The target, a Thalassospira marina protein of the glyoxalase/bleomycin resistance/extradiol dioxygenase family: MAHIEHVALWTRDLSASAEFWQHYFGAQLSPVYSSQNRPGYQSIFVSLEKDTRIELMTGPWVHQIQEFEFEGWSHIAISLGSELAVNDKAVELARAGFDVKGPRHTGDGYYEAVFIAPGNILVEILV

The starting design, a 73-residue minibinder: NYDPRTMTPGAKRKARREQQAEIDRYRRIAAGMPDSPKSEELRRRIRYAQQFVNNGNYRQAAKILKAIAELLQ

A model of the two together, with the target as the first chain:
């Protein structure tokens, strides 16, 4: 059966992005990979509790994104396993200055909060 | 008001300049602090604010900068 092994996100500051996931989500970080075929490309894998990973990538071609809604990617969703865990994480992120919307019960059956992670990554945290 | 839908190009340049100056000031404060959980958190938040400024997300950068000010109270 197919499963998502990882999602990949571009960032202009690889170490700051990786540190965010380590600090707030307890991620384990891979060693930095530096490509010899694409000078300046670097990546780090971020491993959370389950199998699915986040690949963070950077390179000199990574540009600022000005548009928030366009064809393609929208967001990622991170399950925290309980309403208590979602509530606690939302408070922690808000205290650090992230603009957290929710938590709330959604019309399609989730309990979730939403914020923008460093690198302008839209993130849902949910049950 | 940092709503990108209503900010003029001049307002964006002003916000970027002002937020960068604030980040630079906080960097100098952090450099003078002994290593501690507080100084580590300060440096972490400075890096997040810098990323948001670099990405043009001035609303989120402003919220991080406010959280930095509260940390330093």
């Amino acid at each position: 059966m197919a499963h998502i092994e990882h999602v990949a996100l571009w960032t202009r500051d690889l170490s700051a992005s990786a540190e965010f996931w380590q600090h707030y989500f307890g991620a384990q970080l891979s060693p930095v990979y530096s490509s010899q075929n694409r000078p300046g490309y670097q990546s780090i894998f971020v491993s959370l509790e389950k199998d699915t990973r986040i690949e963070l990538m950077t390179g000199p071609w990574v540009h600022q994104i000005q548009e928030f809604e366009f064809e393609g990617w929208s967001h990622i969703a991170i399950s925290l396993g309980s309403e208590l865990a979602v509530n606690d994480k939302a408070v922690e992120l808000a205290r650090a200055g992230f603009d957290v919307k929710g938590p709330r019960h959604t019309g399609d059956g989730y309990y979730e909060a939403v914020f923008i992670a460093p690198g302008n990554i839209l993130v849902e945290i949910l049950v | 008001n940092y709503d990108p839908r209503t900010m003029t190009p001049g307002a964006k340049r002003k916000a970027r300049r002002e937020q960068q100056a604030e980040i630079d000031r906080y960097r100098r404060i952090a450099a003078g602090m002994p290593d501690s959980p507080k100084s580590e958190e300060l440096r972490r938040r400075i890096r997040y604010a810098q990323q948001f400024v670099n990405n043009g997300n001035y609303r989120q950068a402003a919220k991080i900068l406010k959280a930095i000010a509260e940390l330093l109270q």

The site spans target residues T11 to Y24, R95 to D99 and I116 to N120, along with I65. The binder faces it with helices 2 and 3. All structures and binding effects here are computed predictions, not experimental measurements.

Each variant is made from, and compared with, the best design so far. Replaced residues always belong to the binder, and the residues they touch belong to the target.

In helix 2, R47 forms a salt bridge with target D13, and Y48 rests against F20, Y24, F98 and P118. Would R47F with Y48M be worth keeping for predicted binding?

Result: No, predicted binding declines sharply. No reliable pose emerges, perhaps because a charge pair and an aromatic contact disappear together.

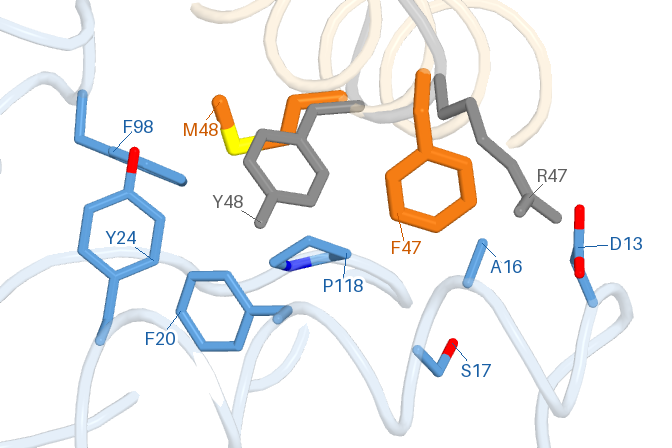
R47F and Y48M near target D13, F20, Y24 and F98, with old side chains gray, new ones orange and target residues blue. Each close-up shows one of several predicted models, with close polar atoms joined by dashes; some don't hold up in repeat predictions, and the text doesn't count them.

Also in helix 2, E41 grazes the target, R44 touches H23 and R45 touches A96. Would E41S, R44E and R45E strengthen the modelled grip?

Result: No, the modelled grip weakens greatly, and the binder's placement is uncertain. Reversing two positive charges may be unfavorable near target E19.

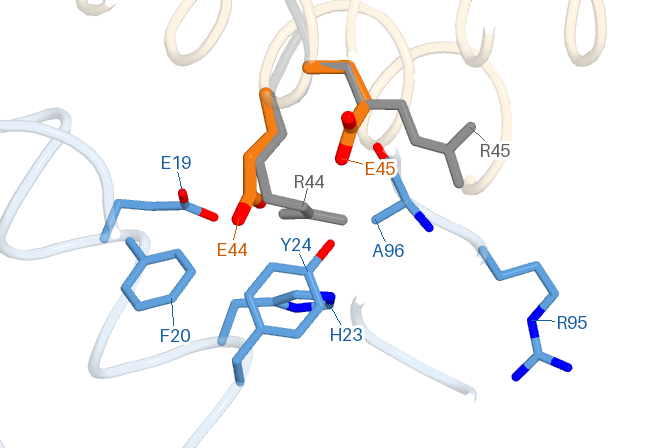
R44E and R45E, overlaid on the earlier pose, near target E19, H23 and A96.

R44 touches target H23, while Q60 in helix 3 hydrogen-bonds to the backbone of G97 and D99. Is the R44Q, Q60R variant a weaker or stronger predicted partner?

Result: Weaker, by prediction. Q44 only brushes H23, and R60 trades the backbone bonds for a salt bridge with D99. Repulsion from nearby target K101 may add to the cost.

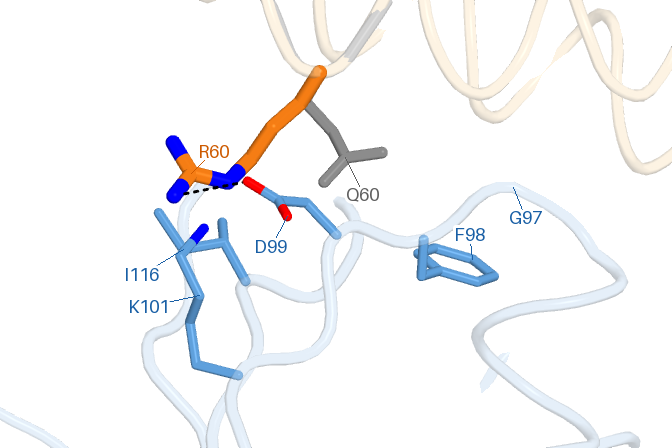
Q60R near target G97, D99 and K101.

R16 in helix 1 has no lasting contact, R45 touches target A96, and N55 in helix 2 skims R12, I65, G119 and N120. Any predicted binding benefit from R16Q, R45S and N55L?

Result: No predicted benefit or harm, so the starting design stays. L55 settles against G119 and N120 while S45 loses A96, changes that may offset each other.

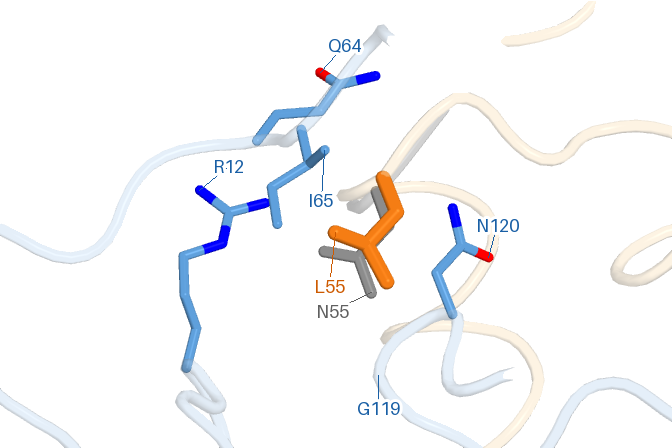
N55L near target I65, G119 and N120.

Y48 lies against the target's aromatic patch of F20, Y24 and F98, and R59 in helix 3 pairs with D99. Do Y48H and R59K disrupt the modelled association?

Result: No, modelled association is about the same, and neither is kept. H48 loses Y24 and K59 loses the salt bridge, but the histidine ring still meets F20, F98 and P118, which may suffice.

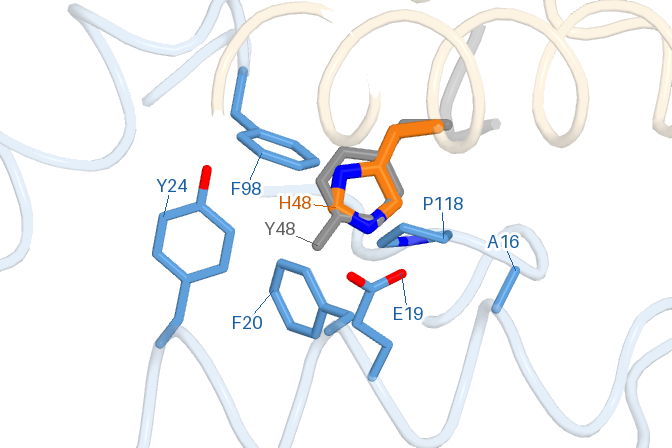
Y48H near target F20, Y24, F98 and P118.

R47 pairs with target D13, and F52 in helix 2 nestles against F98, I116, A117 and P118. Would R47P with F52H be worth adopting?

Result: No, predicted binding falls steeply, with no dependable pose. Proline probably distorts the helix, and histidine may be too polar for this hydrophobic surface.

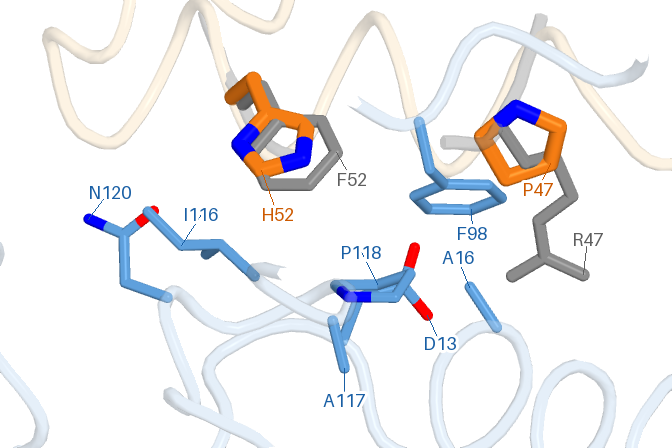
R47P and F52H, overlaid on the earlier pose, near target D13, F98 and I116.

Y48 covers the aromatic patch, and K63 in helix 3 leans on target D99. Would Y48F with K63Q strengthen the predicted grip?

Result: Yes, predicted binding strengthens, and both are carried forward. Both positions keep their partners, while binder R44 gains a hydrogen bond to target H23 and binder R47 loses its bonds to D13 and S15. The nonpolar patch may prefer a ring without a hydroxyl, though neither replacement is tested alone.

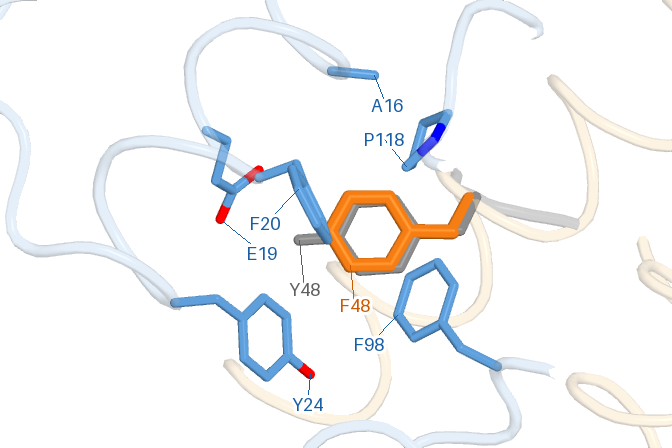
Y48F near target F20, Y24, F98 and P118.

N1, at the binder's tip, has no lasting contact, and N55 now touches target I65. Is the N1S, N55V variant a weaker or stronger modelled partner?

Result: Weaker, as modelled. V55 keeps I65 and adds N120, so the contacts do not explain the decline.

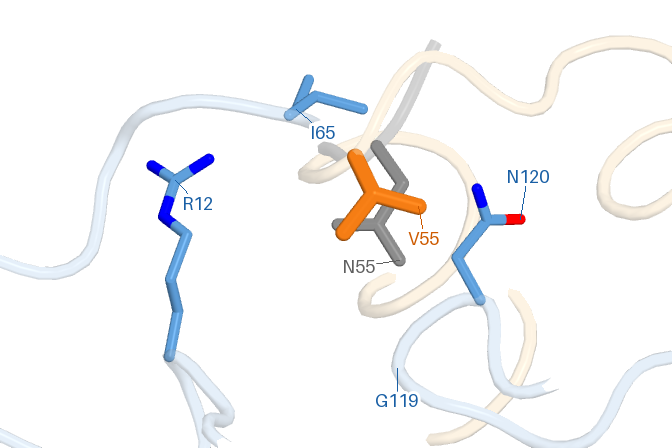
N55V near target I65 and N120.

E41 grazes target H23, Y24 and A96, and Q60 bonds to the backbone of D99. Any computed binding benefit from E41A with Q60H?

Result: None, the pair is a predicted liability. A41 makes no stable contact, and H60 lies against D99 and I116 without the backbone bond. Its rigid ring may be unable to aim a donor as the amide does.

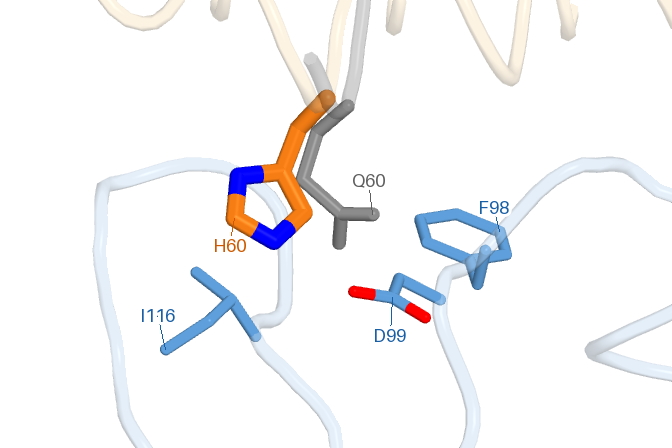
Q60H near target F98, D99 and I116.

E41 skims the site's edge, F48 covers the aromatic patch, and Q51 in helix 2 hydrogen-bonds to target T11 and S17. Do E41M, F48Y and Q51H disrupt the predicted association?

Result: Yes, predicted association is severely disrupted. M41 finds no lasting partner, Y48 bonds to E19, and H51 exchanges the T11 and S17 bonds for one to the G119 backbone. The new bonds may not repay the cost of stripping water from these polar groups.

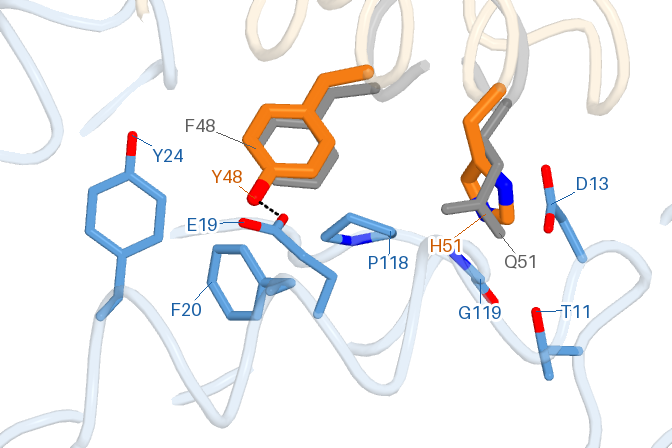
F48Y and Q51H near target T11, E19, F20 and G119.

R45 touches target A96, and N55 touches I65. Would R45Q with N55L be worth keeping?

Result: No, computed binding declines greatly. Q45 bonds to Y24 and the A96 backbone, and L55 reaches G119 and N120, but binder Q51 loses P118 and binder N54 loses its backbone bond to R12. Those losses may matter, although L55 was tolerated in an earlier combination.

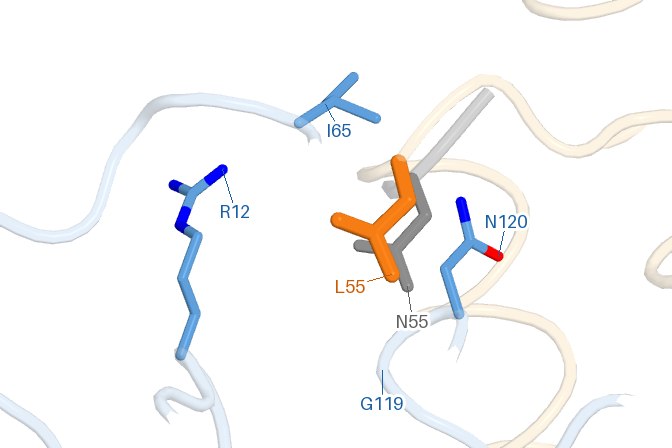
N55L near target R12, I65, G119 and N120.

Q51 bonds to target T11 and S17, Q60 bonds to the D99 backbone, and K66 in helix 3 has no stable partner. Would Q51Y, Q60N and K66D strengthen the modelled grip?

Result: Yes, modelled binding strengthens, and all three are carried forward. Y51 lies across D13, P118 and G119 and bonds to the backbone of G119 and N120. N60 bonds to the backbone of G97 and D99, while D66 stays free. The broad ring and shorter amide may fit these target loops better, but their contributions cannot be separated.

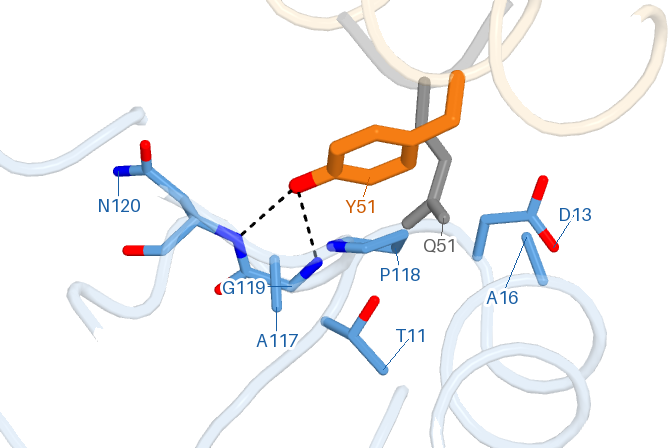
Q51Y near target D13, P118, G119 and N120.

F48 now touches target A16 and E19 as well as the aromatic patch, and N60 bonds to the G97 and D99 backbone. Is the F48Y, N60D variant a weaker or stronger predicted partner?

Result: Much weaker, by prediction. Y48 bonds to E19 but loses A16. D60 lacks the amide's hydrogen-bond donor and puts a negative charge beside D99, which probably repels it.

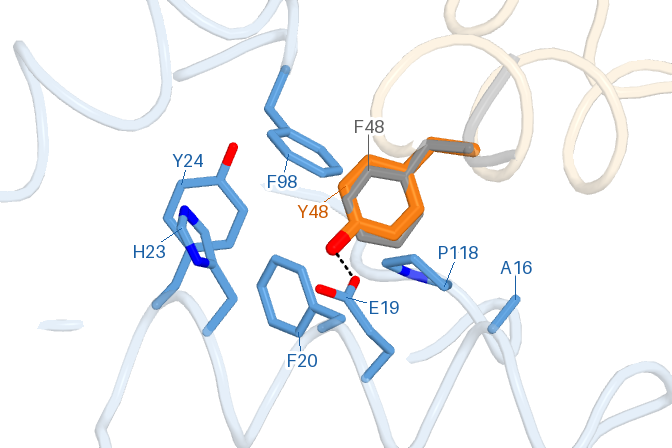
F48Y near target A16, E19, F20 and Y24.

F52 rests on target F98 and I116, and A67 in helix 3 lightly brushes R95, A96 and G97. Any predicted binding benefit from F52L with A67R?

Result: None, they are a large predicted liability and leave no trustworthy pose. Leucine may fill the ring's space poorly, and arginine may be crowded or repelled near target R95.

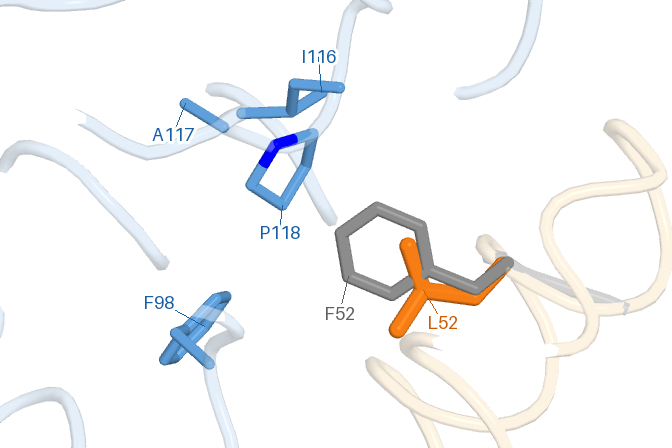
F52L, overlaid on the earlier pose, near target F98 and I116.

N55 bonds to target R12 and touches I65, while Q63 rests against G97 and D99. Do N55V and Q63K disrupt the modelled association?

Result: No, modelled association is promoted, and both are carried forward. V55 sits against R12 and I65, and K63 adds a salt bridge with D99. That charge pair is a plausible reason, but context seems to matter, since earlier variants lost ground with V55 and gained while removing K63.

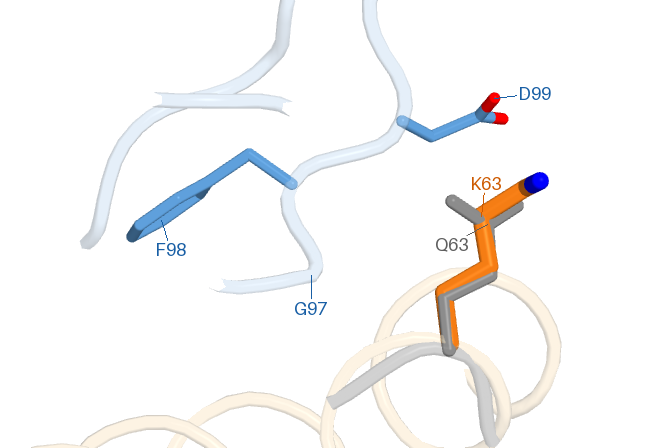
Q63K near target G97, F98 and D99.

F48 covers the aromatic patch, N60 bonds to the target's D99 backbone, and I64 in helix 3 touches G97. Would F48Y, N60Q and I64T be worth adopting?

Result: No, predicted binding declines. Y48 bonds to E19 and Q60 keeps the backbone bond, but T64 scarcely reaches G97 and binder F52 loses I116. Looser hydrophobic contact is a likely cause.

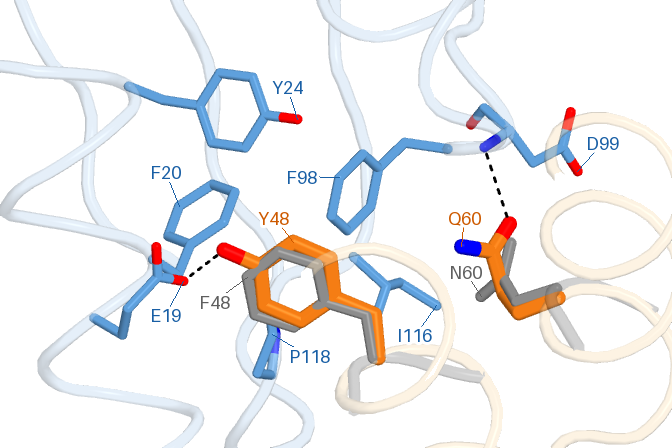
F48Y and N60Q near target E19, F20, F98 and D99.

F52 touches target F98 and I116, and R59 pairs with D99. Would F52I with R59S strengthen the computed grip?

Result: No, the computed grip weakens drastically, and the binder cannot be placed reliably. Serine cannot form the salt bridge, but losing that bridge was tolerated with R59K, which casts some suspicion on the missing ring.

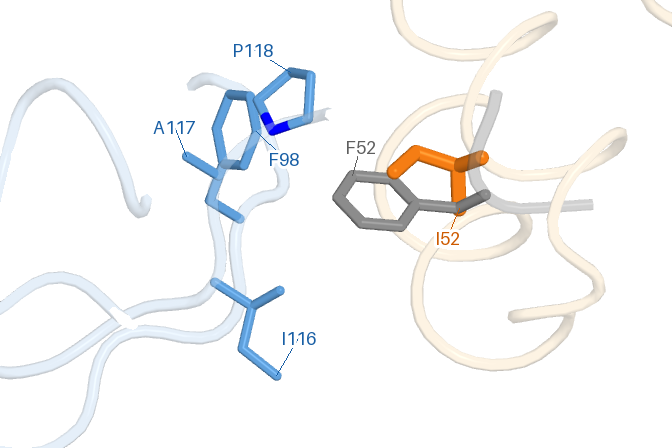
F52I near target F98, I116 and P118.

The best design overall carries Y48F, Q51Y, N55V, Q60N and K66D, with K63 restored. It is predicted to bind far better than the starting design, and its interface is modelled with confidence.

Its sequence: NYDPRTMTPGAKRKARREQQAEIDRYRRIAAGMPDSPKSEELRRRIRFAQYFVNVGNYRNAAKILDAIAELLQ

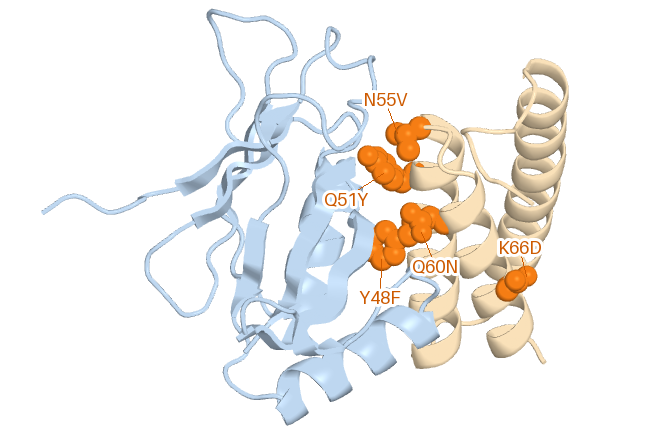
The final complex, with the target pale blue, the binder pale orange and side chains that differ from the start as orange spheres.

Because replacements come in groups, the preferences at single positions are inferences. The predictions favor an aromatic core on binder helix 2: F48 against target F20, Y24, F98 and P118, F52 against F98 and I116, and Y51 along the P118 to N120 loop, where it also bonds to the backbone. Around this core, binder R44 and R47 pair with target E19, the binder's N54 backbone bonds to R12, and a compact V55 meets R12 and I65.

On binder helix 3, they favor an amide at position 60 for the target's D99 backbone, positive side chains at 59 and 63 for its charge, and nonpolar I64 and A67 beside target G97 and A96. They disfavor variants that replace binder F52, put acids at 44, 45 or 60, introduce proline into helix 2, or return the hydroxyl to position 48.